Antibody Fv design against a Chloroflexota HicB family antitoxin

Target, a type II toxin-antitoxin system HicB family antitoxin: MTQRFAISVALDDYGHLTGSVPALEGCAATGRDMEEMLERLEEEVKLQLTDRGEIDGDIELVGYDIRVV

Starting Fv, numbered sequentially along each chain: VH: EVQLVESGGDLVKPGGSLKLSCAASGFTFSKYWMSWVRQTPDKRLEWVATIKGDGSDTYYPDTVKGRFTISRDNAKNTLYLQMSSLKSEDTAMYYCTRFLGGSSSPGPTLRYWGQGTSVTVSS VL: NIMMTQSPSSLAVSAGEKVTMNCKSSQSLSYGSPPFINLAWYQQKPGQSPKLLIYWASKRASGVPDRFTGSGSGTDFTLTISSVQTEDLAVYYCHQSDYDGQFTFGGGTKLEIK

Predicted complex (target, then binder):
Amino acid sequence: MTQRFAISVALDDYGHLTGSVPALEGCAATGRDMEEMLERLEEEVKLQLTDRGEIDGDIELVGYDIRVV
Amino acid sequence: EVQLVESGGDLVKPGGSLKLSCAASGFTFSKYWMSWVRQTPDKRLEWVATIKGDGSDTYYPDTVKGRFTISRDNAKNTLYLQMSSLKSEDTAMYYCTRFLGGSSSPGPTLRYWGQGTSVTVSS
Amino acid sequence: NIMMTQSPSSLAVSAGEKVTMNCKSSQSLSYGSPPFINLAWYQQKPGQSPKLLIYWASKRASGVPDRFTGSGSGTDFTLTISSVQTEDLAVYYCHQSDYDGQFTFGGGTKLEIK
Repeated sequence: MTQRFAISVALDDYGHLTGSVPALEGCAATGRDMEEMLERLEEEVKLQLTDRGEIDGDIELVGYDIRVV
Repeated sequence: EVQLVESGGDLVKPGGSLKLSCAASGFTFSKYWMSWVRQTPDKRLEWVATIKGDGSDTYYPDTVKGRFTISRDNAKNTLYLQMSSLKSEDTAMYYCTRFLGGSSSPGPTLRYWGQGTSVTVSS
Repeated sequence: NIMMTQSPSSLAVSAGEKVTMNCKSSQSLSYGSPPFINLAWYQQKPGQSPKLLIYWASKRASGVPDRFTGSGSGTDFTLTISSVQTEDLAVYYCHQSDYDGQFTFGGGTKLEIK
């Protein structure tokens, strides 16, 4: 079963991307590009779900708006 | 539920040694950065030590560097603080803390705190 | 080393009043990108361990009532309690951290209820 999480993405003044998952407390990751940020963010989501006993197959990060500033 | 339980606090003389333990449960211990924080009698909070989830990196303020060692046993879900060359200014309540974030970064804050264990250094 | 200075050191108010307390850093807090400023606030009630209230300067931790609001950027940060309750008697600490889990606390603001 695939668990889906909406994310928010912000681009900083240094060109780095930070993504967060509003549904999960403090769940965020930063990367130099979208791929690196998403990989790190997925790892944080899996960690939180594992600790809550709620991991149930694959996860998918979806439906994001990119915000500059 | 996340639980952090400190033990090993005691009364010791200046120059002495003491090892604190923190038993952790309710989360994947090896994935989280952990820290020790102390609260001195005047109620100030002071950072003591930080350790990465796999134990590969440790960090200390100058006030304890060379005297204190943070370590962890991920098989036993236990965090440690070895203290040596103790001074009266090390008298404090010592808290075991877990950062909010996981493997790549500790994240913005100390999300969970234990109840503390008391260390008194007095001649 | 980043110093955190809190003001006032103590204050007393009646229940229902609005309270504002301040935290100032010795240099701009630029760890993380806005809105993810590594500035947090903790509440410590008598006889208890500190409890997280606010992280990323303005994000409430889970279970924290809406009356607690964090704001600020750069070097100047504020914790506001819009309508103080008797259970809000505590010392409030601000806290900054870097990416290596090195951190400092402010000296605290003691809130008393008259």

All structures and outcomes here were computed rather than measured, with each change's effect inferred from the predicted interface.

1. Put simply, heavy-chain Y32→P with L100→Q made predicted binding far weaker than in the reference, initially the starting design. In CDR-H1, Y32 had rested against target L47 and hydrogen-bonded to D51, while L100 in CDR-H3 had covered target G26. The mutant had no reliable pose, possibly because both lost nonpolar surface.

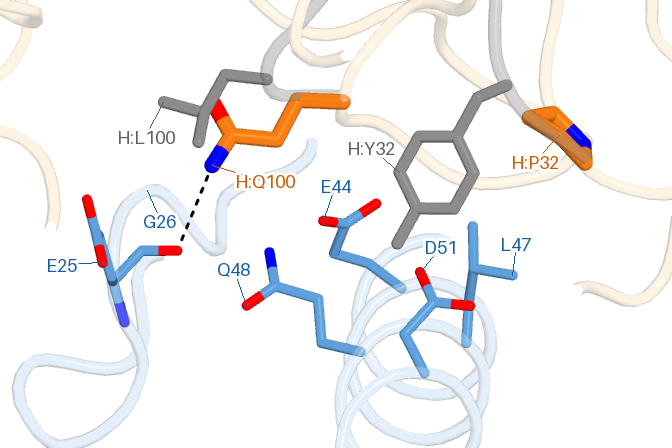
Heavy-chain Y32→P and L100→Q near target G26, L47 and D51, with old side chains gray, new ones orange and target residues blue. Here and below, any dashes link polar atoms that lie close in one sampled model; the text counts only contacts that most of the models share.

2. The mutant with heavy-chain L100→G and light-chain F36→M looked like a large step backward in the prediction. Glycine removed the side chain over target G26, and flexible methionine replaced the CDR-L1 ring lying on target T18 and S20. No dependable pose emerged to show which mattered more.

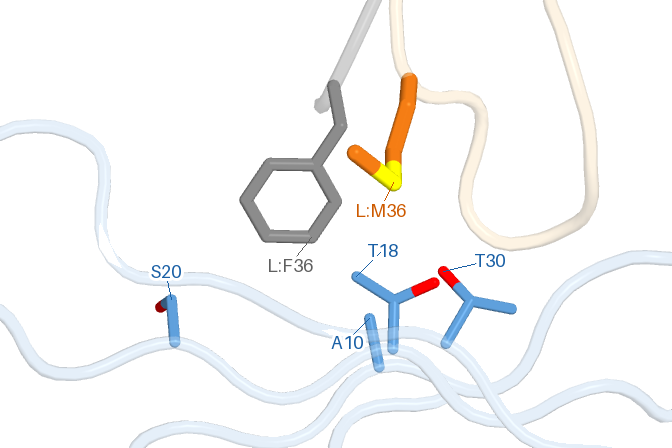
Light-chain F36→M near target T18 and S20, laid onto the earlier design's pose.

3. With heavy-chain L100→V and R111→K, the modelled interaction suffered badly. R111 in CDR-H3 had formed a salt bridge with target E25. The complex could not be placed confidently, suggesting that preserving charge and hydrophobicity was insufficient without the original reach or shape.

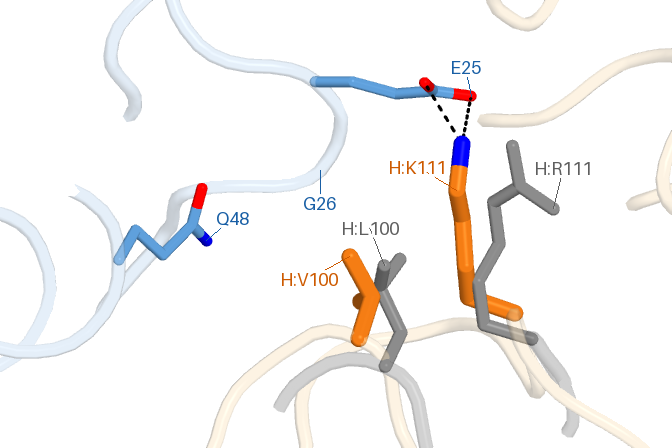
Heavy-chain L100→V and R111→K near target E25 and G26.

4. All told, the light-chain S33→N and P35→E mutant was predicted to bind more strongly, and it became the reference. In CDR-L1, N33 kept serine's contact with target D12. E35 brushed target S8, A10 and R67, where proline had made no lasting contact. An acid near R67 plausibly helped, though neither change was tested alone.

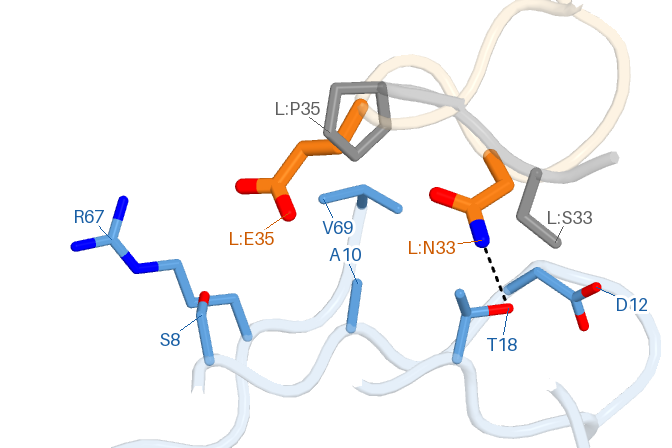
Light-chain S33→N and P35→E near target A10, D12 and R67.

5. Heavy-chain F27→K with K31→M worsened predicted binding. M31 still lay against target L47, but K27 lost phenylalanine's faint contact with target D51. Heavy-chain T28 lost its backbone hydrogen bond to D51 and L100 its contact with target E25. New contacts, including a salt bridge from heavy-chain R98 to D51, apparently did not compensate.

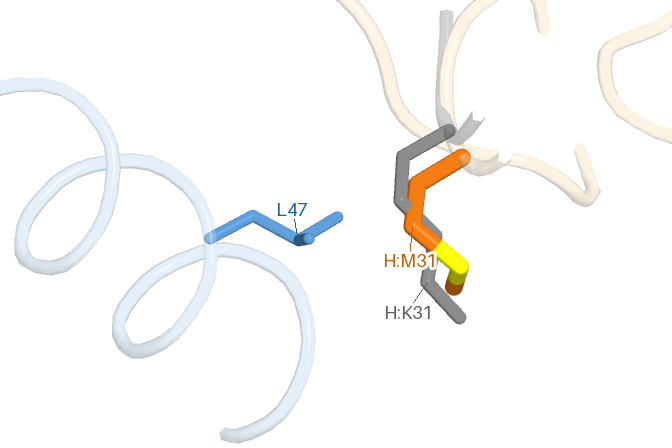
Heavy-chain K31→M beside target L47.

6. Heavy-chain F27→A with Y32→F left predicted binding about as before, and the reference stayed. A27 made no lasting contact. F32 lost the hydrogen bond to target D51 but still lay against L47 and D51, suggesting that the ring mattered more than the hydroxyl. New bonds from heavy-chain R98 to D51 and the L100 backbone to target Q48 may also have offset the losses, which included T28's backbone bond.

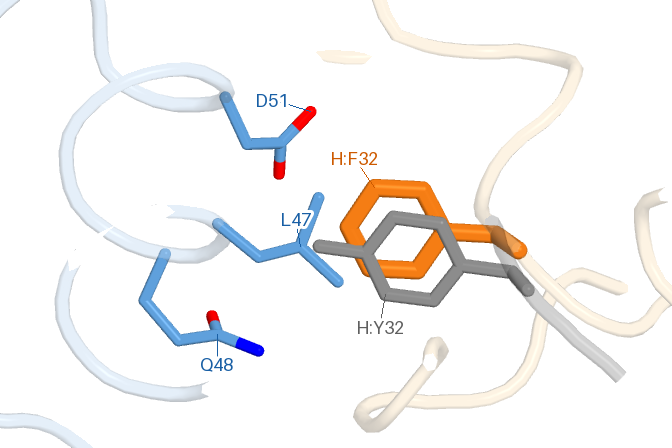
Heavy-chain Y32→F near target L47, Q48 and D51.

7. The light-chain F36→P and W56→H mutant looked like a step backward in the model. P36 only grazed target T18, and H56 in CDR-L2 lost tryptophan's contacts with target G26 and A28. The pose shifted, perhaps because these small target residues needed broad rings to cover them.

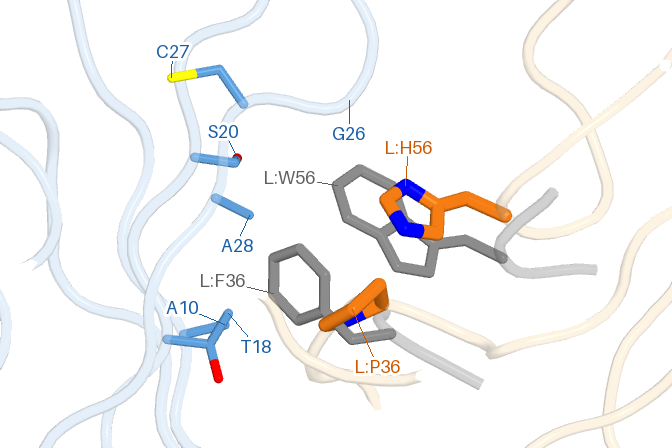
Light-chain F36→P and W56→H near target T18, S20, G26 and A28.

8. With heavy-chain F27→D and light-chain G32→R, the predicted interaction suffered. F27 had skimmed target D51, and G32 target D12, D13 and V69. Aspartate might have repelled D51, or arginine crowded CDR-L1, but without a trustworthy pose both remained guesses.

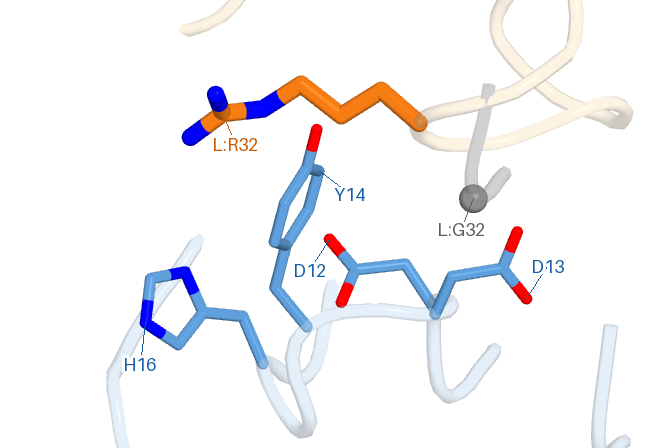
Light-chain G32→R near target D12, D13 and Y14.

9. Overall, the heavy-chain Y32→A and S103→R mutant was expected to bind more weakly. Alanine lost the contacts with target L47 and D51. S103 in CDR-H3 had hydrogen-bonded to target E44 through both backbone and side chain, whereas arginine hardly reached it despite the complementary charge.

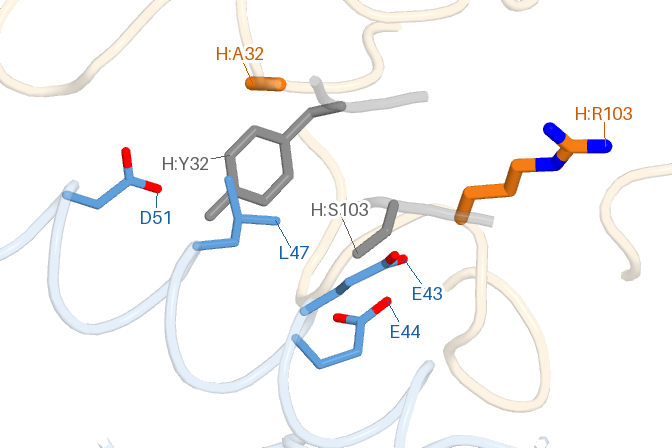
Heavy-chain Y32→A and S103→R near target E44, L47 and D51.

10. Heavy-chain Y32→A with S104→L worsened modelled binding. L104 lost serine's light contact with target R40 and E44. A32 again disengaged, and heavy-chain T28 and K31 lost their hold on target D51 and L47. The R98 salt bridge to D51 reappeared but seemed a poor substitute for an anchored CDR-H1.

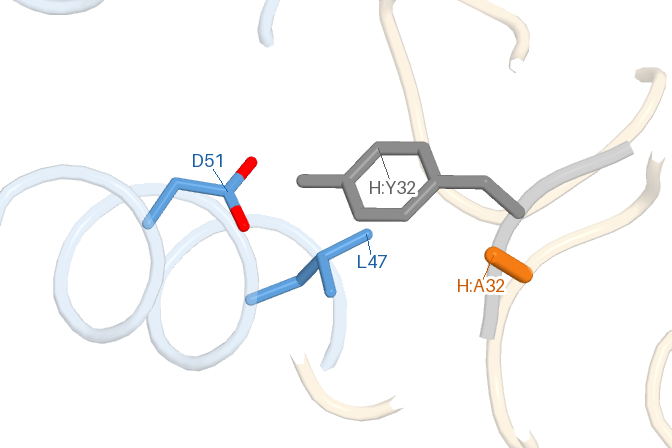
Heavy-chain Y32→A near target L47 and D51.

11. In short, heavy-chain Y32→E with light-chain S62→Q made predicted binding much weaker. Glutamate put a negative charge where the ring had met target L47 and D51, probably an unfavorable match. The S62 backbone had hydrogen-bonded to target E25, but no credible pose showed whether that bond survived.

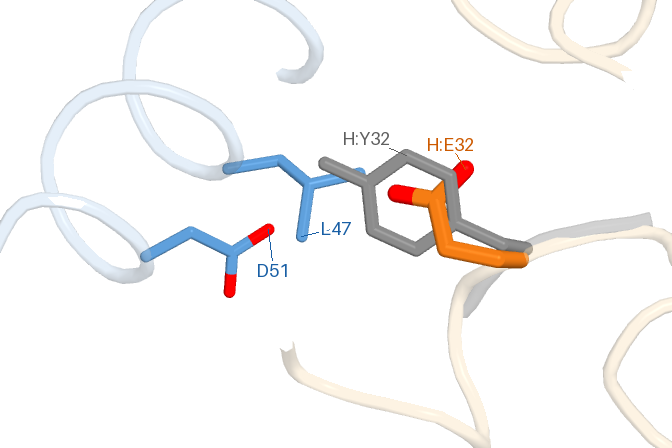
Heavy-chain Y32→E near target L47 and D51, laid onto the earlier design's pose.

12. The heavy-chain L100→S and S104→W mutant looked like a major setback in the prediction and had no settled pose. Serine removed leucine's cover over target E25 and G26, while tryptophan added bulk near target R40 and E44. Every mutant lacking L100 had fared very poorly, although each carried a second change.

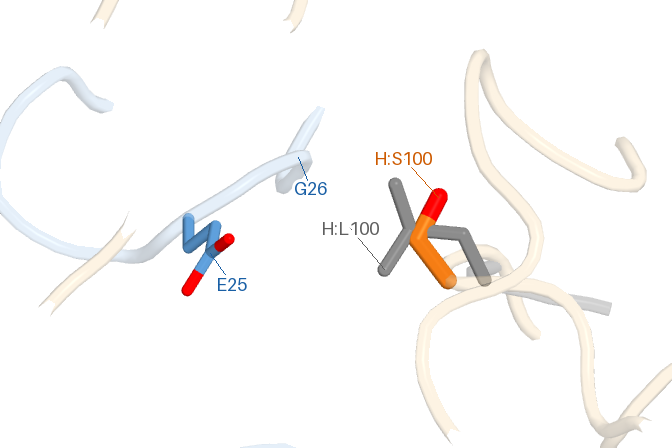
Heavy-chain L100→S near target E25 and G26.

13. With light-chain Y99→R and F103→S, the predicted interaction benefited, and this mutant became the reference. Neither CDR-L3 position touched the target consistently, before or after. Heavy-chain S104 gained contact and a backbone hydrogen bond with target E44, while Y32 eased away from target D51. The effect was presumably indirect, perhaps through repositioning CDR-H3.

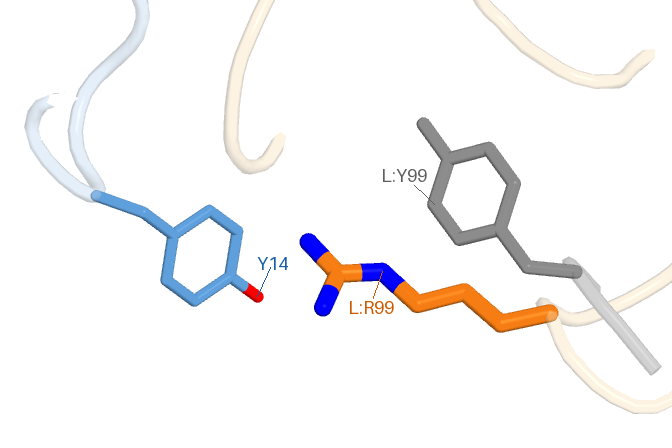
Light-chain Y99→R near target Y14.

14. On balance, the mutant with heavy-chain G102→R and light-chain F36→L was predicted to bind more weakly. R102 traded glycine's backbone hydrogen bond to target E44 for a salt bridge and touched target L47, but heavy-chain S104 lost its contacts with R40 and E44. L36 kept target T18 but lost S20 and A28. These losses apparently outweighed the new bridge.

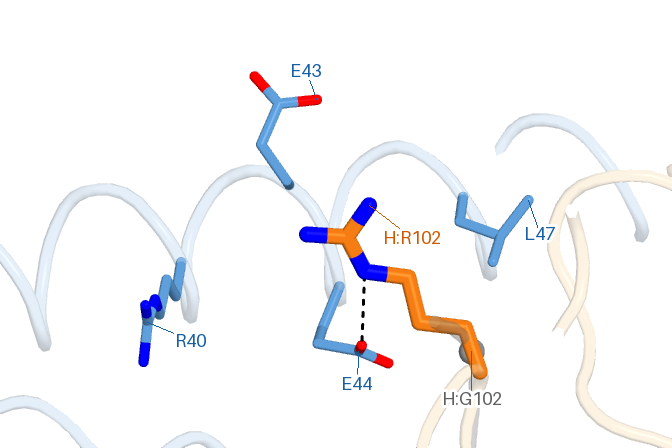
Heavy-chain G102→R near target R40, E44 and L47.

15. Heavy-chain P108→R with light-chain S30→L improved predicted binding, and this mutant became the reference. Neither position, in CDR-H3 and CDR-L1 respectively, made lasting target contact before or after, and light-chain Y31 lost contact with target Y14. The contacts did not explain the gain.

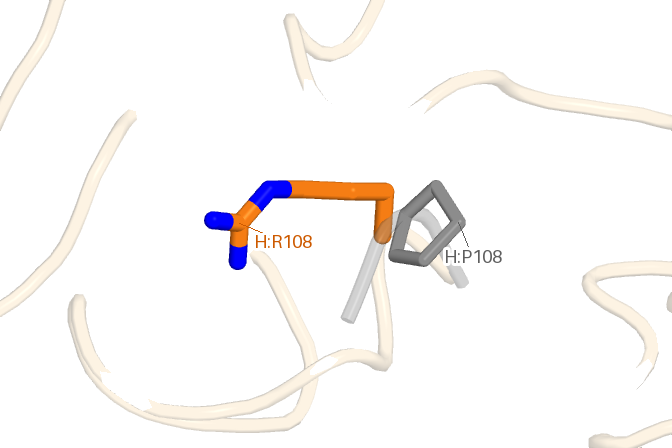
Heavy-chain P108→R, with no target residue close enough to be drawn.

Mutant 15 was the best design, carrying heavy-chain P108→R and light-chain S30→L, S33→N, P35→E, Y99→R and F103→S. It was predicted to bind far better than the start, with moderate confidence in its interface.

Final Fv: VH: EVQLVESGGDLVKPGGSLKLSCAASGFTFSKYWMSWVRQTPDKRLEWVATIKGDGSDTYYPDTVKGRFTISRDNAKNTLYLQMSSLKSEDTAMYYCTRFLGGSSSPGRTLRYWGQGTSVTVSS VL: NIMMTQSPSSLAVSAGEKVTMNCKSSQSLLYGNPEFINLAWYQQKPGQSPKLLIYWASKRASGVPDRFTGSGSGTDFTLTISSVQTEDLAVYYCHQSDRDGQSTFGGGTKLEIK

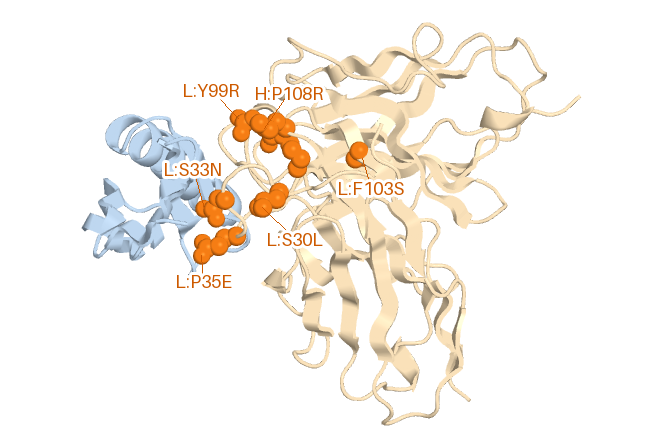
The final complex, with the target pale blue, the binder pale orange and side chains differing from the start as orange spheres.

Because changes came in pairs, the preferences at single positions were inferences. On the heavy chain, the predictions favored an aromatic ring at 32 against target L47 and D51, supported by T28 and K31. They also favored L100 and R111 at the target's E25–G26 loop, and small residues at 102–105, whose backbone could hydrogen-bond to target E44.

On the light chain, they favored broad aromatics: F36 over target T18, S20 and A28, Y55 at E25 and G26, and W56 over G26 and A28. At the edge, N33 and P34 met target V69, and acidic E35 ended in a salt bridge with target R67.

The predictions argued against replacing heavy-chain L100, removing the ring at heavy-chain 32, shrinking light-chain F36 or W56, or adding bulk at heavy-chain 102–104, even to gain a salt bridge. They favored keeping those core contacts while varying the rim and the loop positions just outside the interface.